Sequence variants of a minibinder for a nucleotidyltransferase domain protein

The target is a polymerase beta nucleotidyltransferase domain-containing protein from Eubacteriales: MAPYSIDELKNIIAPIADAHGVESVSVFGSYSRGEALADSDVDLKIEKGRLRSLFQLSGFRLAVEDALHLPVDMVTTEASDPDFLEMIRKEEVLLYQNA

The starting design is a 94-residue minibinder: SEEKERILFELVDEVREKMMKLVNELIKKVPRFTDELVDKLFEELEKRGEIMKEELKQKGFTDEEAEKIKKRFVKLYKVEIRSVVRLYNKLMAQ

Here is the predicted structure of the unmutated complex.
Amino acid sequence: MAPYSIDELKNIIAPIADAHGVESVSVFGSYSRGEALADSDVDLKIEKGRLRSLFQLSGFRLAVEDALHLPVDMVTTEASDPDFLEMIRKEEVLLYQNA
Amino acid sequence: SEEKERILFELVDEVREKMMKLVNELIKKVPRFTDELVDKLFEELEKRGEIMKEELKQKGFTDEEAEKIKKRFVKLYKVEIRSVVRLYNKLMAQ
Repeated sequence: MAPYSIDELKNIIAPIADAHGVESVSVFGSYSRGEALADSDVDLKIEKGRLRSLFQLSGFRLAVEDALHLPVDMVTTEASDPDFLEMIRKEEVLLYQNA
Repeated sequence: SEEKERILFELVDEVREKMMKLVNELIKKVPRFTDELVDKLFEELEKRGEIMKEELKQKGFTDEEAEKIKKRFVKLYKVEIRSVVRLYNKLMAQ
């Protein structure tokens, strides 16, 4: 059983993303497909927004990992190959979008 | 200082951009990242980290400051590379 529903991920991640100035966060992989298990990683795609450096991205990752108590993998829209991003787009679920 | 912080972010971002191009070129060419390929990416990252260290020293950082920054940057960017590699390999295996 997955430890979090999509709605729980939204509630936990949105305030962290807002506090860190992230433009958007989407989940993909097993969570987006309804296949997540108790120890599944959380796979995120982010749009950086006001994040300016690798050090700030690392801070965001750690904050999310601390809140979820699960490993998190991240890719950014700004740093990723367009074809790779298209593969993610086909299954992603938006968790947070900056207003 | 604010100037030192600005220089740091600029030099770190230059290395990140060059490594990002390499990773994205490989995504276009390979069906998955093997361990050997990841090792080669980490070797290149270390080499570019050394170049960044020397540039930091030219811009007024001490040897100790520049070494600490290089080590932290390399460590954190390896995490980012591993994330991209794991996610790409998972998506391609589906």

The binder lays its first and third helices across the site. On the target, Leu54 and Phe55 form one hydrophobic patch, and Phe28, Phe84 and Met87 form another. Charged target residues, including Arg33, Asp43, Arg61, Asp73 and Asp81, offer polar partners.

All structures and mutation effects here come from computational prediction, and none is measured. Each variant is made from and compared with the reference, meaning the best design so far.

1. Gln94Trp ranks worse than the starting design. The binder's last residue sits in a loop, where glutamine hydrogen-bonds to target Arg33. Tryptophan finds no lasting contact, so the likely cost is giving up a polar interaction for nothing in return.

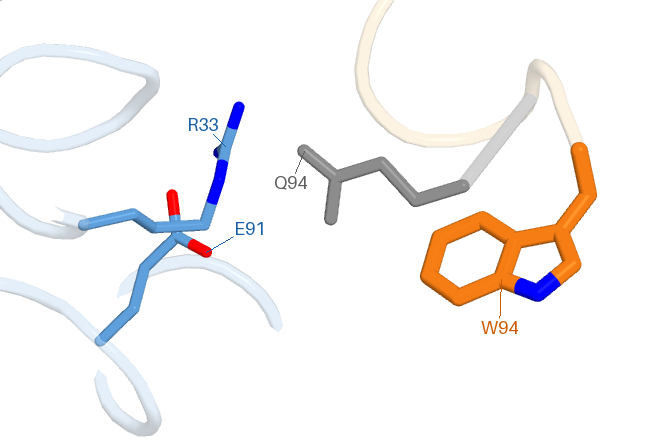
Gln94Trp with target Arg33 and Glu91, showing the old side chain in gray, the new one in orange and target residues in blue. These views use one predicted model apiece and draw its polar contacts as dashes; the text goes by what most predictions agree on, which may be fewer bonds.

2. Arg72His + Leu91Ser + Gln94Tyr is strongly disfavored by the calculation. In the reference, Arg72 rests on target Phe55, Leu91 on Phe28, Phe84 and Met87, and Gln94 bonds to Arg33. The variant cannot be placed reliably on the target. Putting a small polar serine against a hydrophobic patch is a plausible cause, though it is not tested alone.

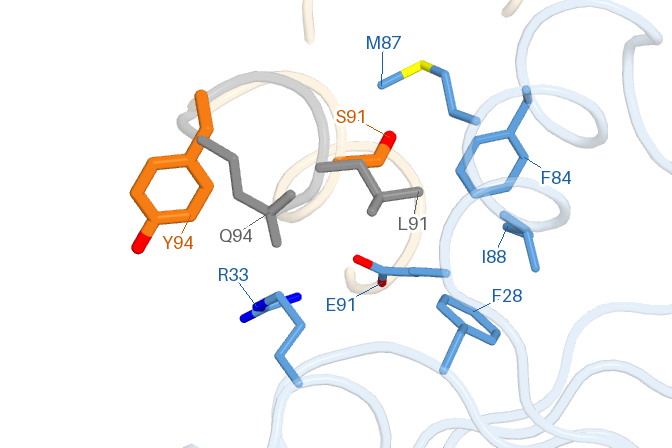
Leu91Ser and Gln94Tyr with target Phe28, Arg33, Phe84 and Met87.

3. Leu91Ile leaves the ranking essentially unchanged and is not kept. Both isomers reach from the third helix to target Phe28, Phe84 and Met87, suggesting that this patch accepts either shape of nonpolar side chain.

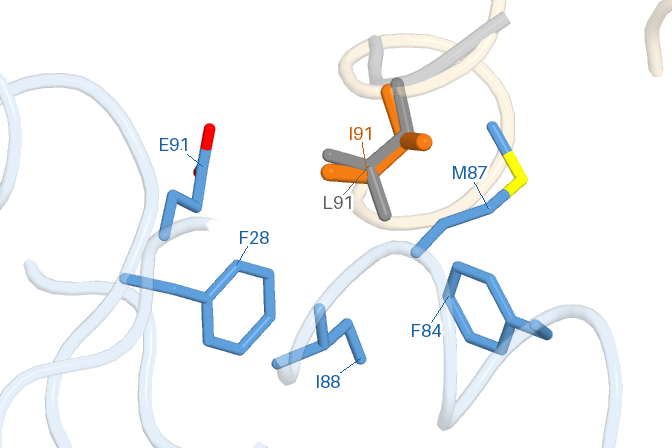
Leu91Ile beside target Phe28, Phe84 and Met87.

4. Leu87Ile is expected to enhance affinity and becomes the reference. This third-helix residue keeps target Phe28 and Asp73 and Val75, leaves Asp43 and Met74, and picks up Phe84. Nearby, binder Ser83 gains a hydrogen bond to the backbone of target Met74, while binder Val84 loses target Val75. Branching closer to the backbone may seat the helix better against the aromatic rings.

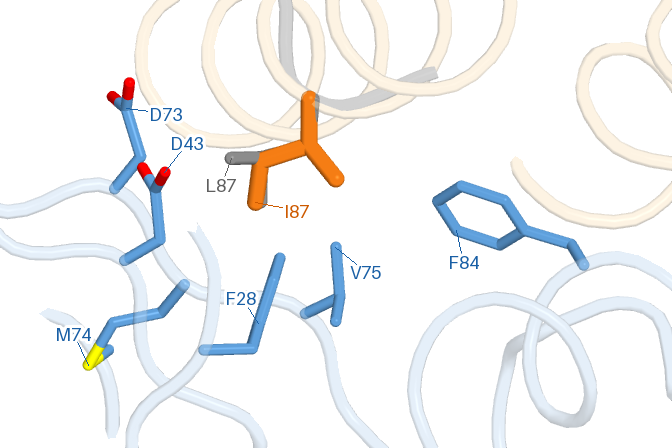
Leu87Ile among target Phe28, Asp73, Val75 and Phe84.

5. Leu91Arg ranks far worse. Leucine lies against target Phe84 and Met87 in the current reference. Arginine keeps Met87 and forms a salt bridge with target Glu91, but loses Phe84 and brings its positive charge near target Arg33, whose hydrogen bond to binder Gln94 disappears. The new ion pair apparently cannot repay the lost packing and the repulsion.

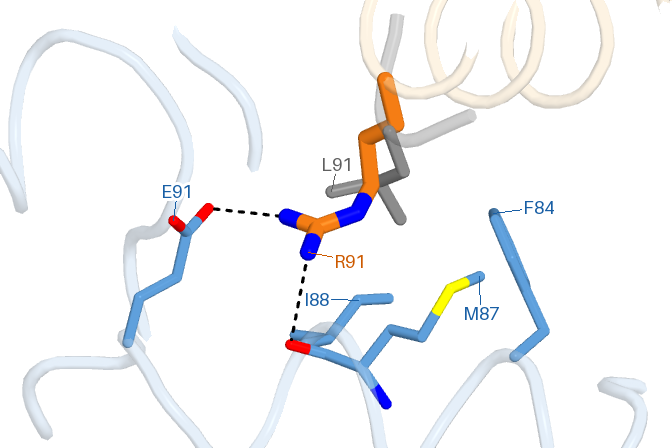
Leu91Arg with target Phe84, Met87 and Glu91.

6. Lys28Arg makes little difference to the calculation, so lysine stays. Either side chain extends from the first helix to lie against target Asp81 and form a salt bridge with it. The shared positive charge probably explains the tie.

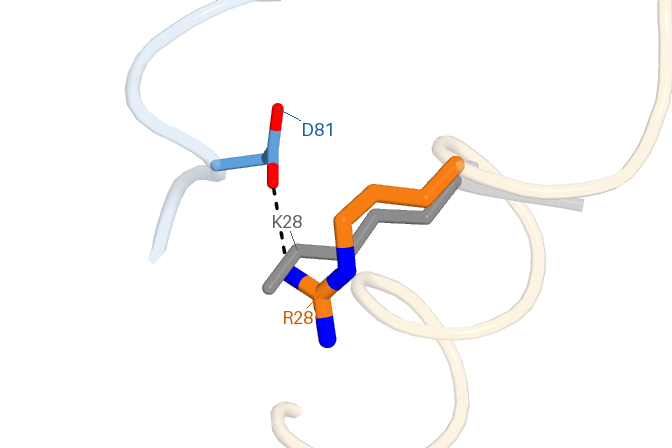
Lys28Arg next to target Asp81.

7. Asp13Leu + Arg72Pro + Val84Ala is expected to reduce affinity sharply. Asp13 only grazes target Arg52, and leucine finds no steady partner. Proline gives up Arg72's contact with target Phe55, which binder Val12 also loses, and alanine only brushes target Phe84, where valine packed. Proline may also distort the third helix because it lacks a backbone NH, but the three effects cannot be separated.

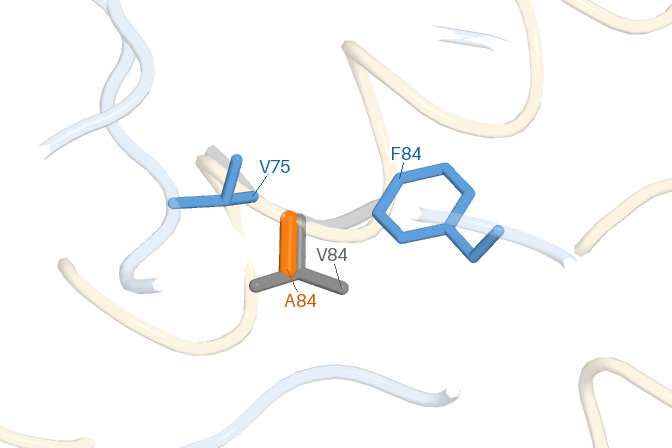
Val84Ala with target Val75 and Phe84.

8. Tyr77Leu is favored by the calculation and joins Leu87Ile in the reference. Old and new residues both meet target Leu54 from the third helix. The gains appear on the first helix, where binder Arg16 now hydrogen-bonds to target Thr76 and pairs with Glu78. A smaller residue may let the helices settle differently, although binder Ser83 loses its bond to target Met74 and Ile87 loses target Val75.

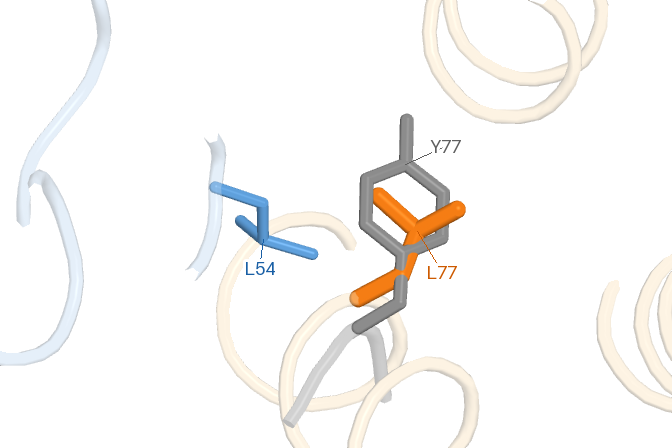
Tyr77Leu beside target Leu54.

9. Phe9Glu + Arg72Leu + Leu77Tyr ranks much worse. Phe9, on the first helix, covers target Ser53 and Phe55, whereas glutamate hardly reaches Ser53. Positions 72 and 77 keep their respective target partners, Phe55 and Leu54, but binder Arg16 loses Leu54, Thr76 and Glu78. Restoring tyrosine undoes a favored mutation, and replacing an aromatic ring with a charge probably adds to the cost.

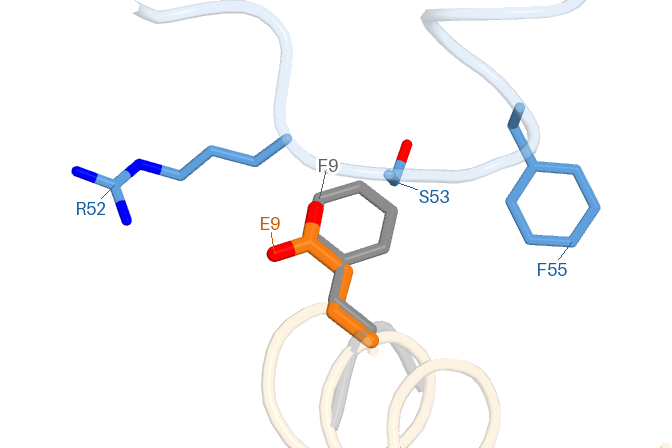
Phe9Glu with target Arg52, Ser53 and Phe55.

10. Gln94Arg ranks level with the reference and is not carried forward. The hydrogen bond to target Arg33 gives way to packing against that residue and a salt bridge with target Glu91. Attraction to the glutamate may roughly cancel repulsion between the arginines.

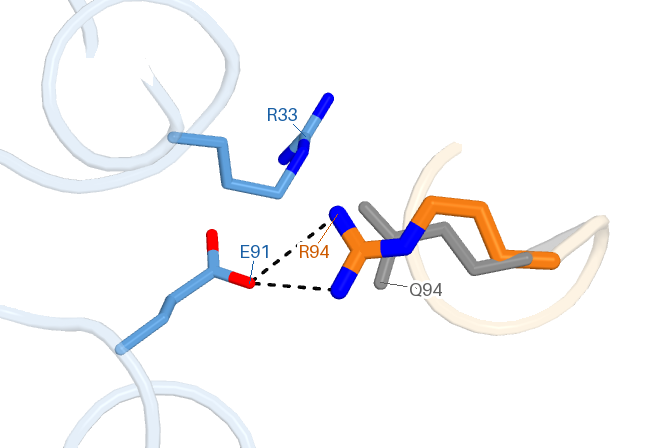
Gln94Arg with target Arg33 and Glu91.

11. Arg16Lys + Ser83Asn + Leu91Val is heavily disfavored. Lysine loses arginine's contacts with target Leu54, Thr76 and Glu78, yet stays near the like charge of Lys48. Asparagine fails to keep serine's hydrogen bond to target Asp73, while valine still meets Phe84 and Met87. The contacts point toward positions 16 and 83, without isolating either.

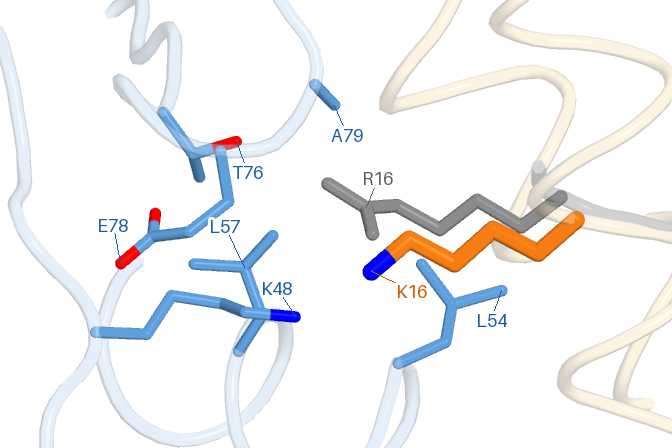
Arg16Lys among target Lys48, Leu54, Thr76 and Glu78.

12. Asp13Glu + Arg16Val + Phe73Met ranks better, and all three mutations enter the reference. Asp13 has no stable partner, but the longer glutamate reaches target Ser53 and hydrogen-bonds to the Leu54 backbone. Valine keeps Leu54 while shedding both arginine's polar bonds and its charge near target Lys48. Methionine touches Leu54 and Phe55 more lightly than phenylalanine did, and binder Glu80 shifts from Leu54 to target Leu57 and a salt bridge with Arg61. New polar bonds and less repulsion may explain the gain, which belongs to the set as a whole.

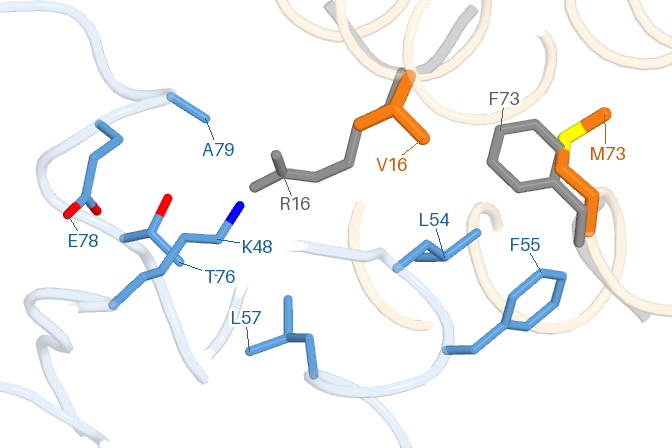
Arg16Val and Phe73Met with target Lys48, Leu54, Phe55 and Glu78.

13. Ser83Tyr is expected to reduce affinity greatly. From the third helix, serine hydrogen-bonds to target Arg61, Asp73 and the Met74 backbone. Tyrosine keeps the Arg61 bond and adds one to the Val72 backbone, but loses the others, and binder Val79 comes away from Arg61. The ring is probably too large for such a close approach.

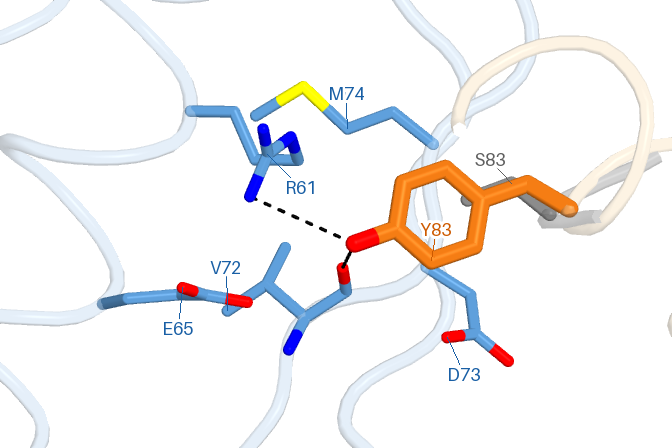
Ser83Tyr among target Arg61, Val72, Asp73 and Met74.

14. Leu76Gly ranks about the same, and leucine is retained. Leucine lies against target Leu54, Phe55 and Ser58, contacts that glycine largely forfeits. Binder Leu8 and Met73 pick up Phe55 and may compensate. Even so, the contacts do not fully explain the tolerance, since glycine also tends to destabilize helices.

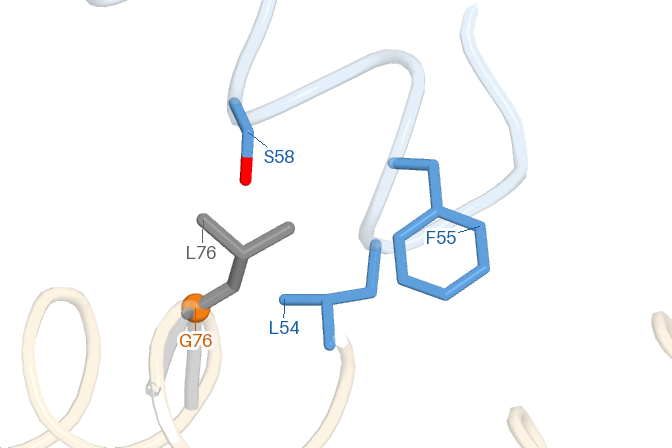
Leu76Gly with target Leu54, Phe55 and Ser58.

15. With Ile87Tyr, the design ranks far worse. Like isoleucine, tyrosine meets target Phe28 and Phe84, but it leaves Asp73 to touch Ile88 and hydrogen-bond to Glu91. Binder Gln94 also loses its bond to target Arg33. Despite its new partners, the bulky ring may disturb how the end of the helix sits.

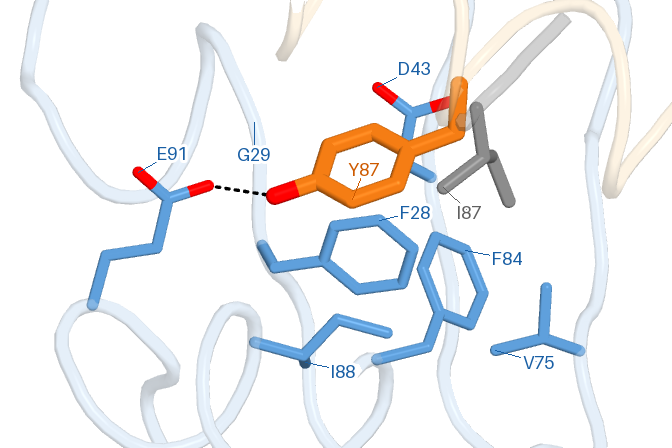
Ile87Tyr among target Phe28, Phe84, Ile88 and Glu91.

16. Arg72His + Met92Arg + Gln94Leu has no clear effect on predicted affinity and is not adopted. Histidine preserves the contact with target Phe55, arginine only skims Met87 where methionine packed, and leucine leans on Arg33 in place of a hydrogen bond. These positions seem permissive, although opposing effects could be cancelling.

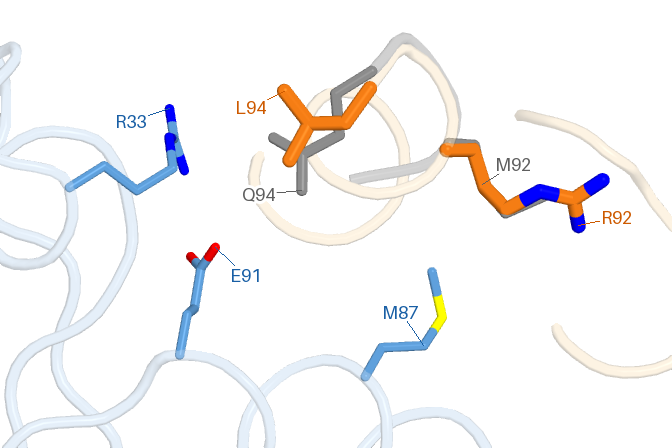
Met92Arg and Gln94Leu with target Arg33, Met87 and Glu91.

The best design is variant 12, which carries Asp13Glu + Arg16Val + Phe73Met + Tyr77Leu + Leu87Ile. It ranks far better than the start, and its interface is predicted with confidence.

Its sequence is: SEEKERILFELVEEVVEKMMKLVNELIKKVPRFTDELVDKLFEELEKRGEIMKEELKQKGFTDEEAEKIKKRMVKLLKVEIRSVVRIYNKLMAQ

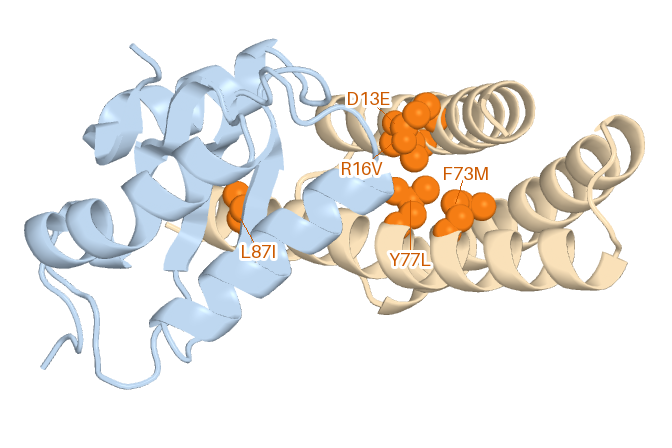
The final complex, with the target in pale blue, the binder in pale orange and side chains that differ from the start as orange spheres.

Against this target, the predictions favor medium-sized aliphatic side chains at both hydrophobic patches. At the patch formed by target Phe28, Phe84 and Met87, that means isoleucine at binder position 87 and leucine, or probably isoleucine, at 91. At target Leu54, leucine is preferred to tyrosine at binder position 77. Around it, the best design keeps Phe9 and combines Glu13, Val16 and Met73, which are favored as a group.

Between the patches, the predictions favor a small hydrogen-bonding residue, Ser83, facing target Arg61, Asp73 and Met74. Complementary charges accompany it in the model: binder Glu80, Arg86 and Lys90 pair with target Arg61, Asp73 and Asp43, respectively, though these positions are never varied. Either lysine or arginine at binder position 28 suits target Asp81.

The calculation argues against tyrosine at binder positions 83 and 87, arginine at 91 and, less strongly, tryptophan at 94. Proline within the third helix and glutamate at position 9 are suspect, though seen only in combinations. At positions 83, 87 and 91, a side chain that fits appears to matter more than one that reaches a new polar partner.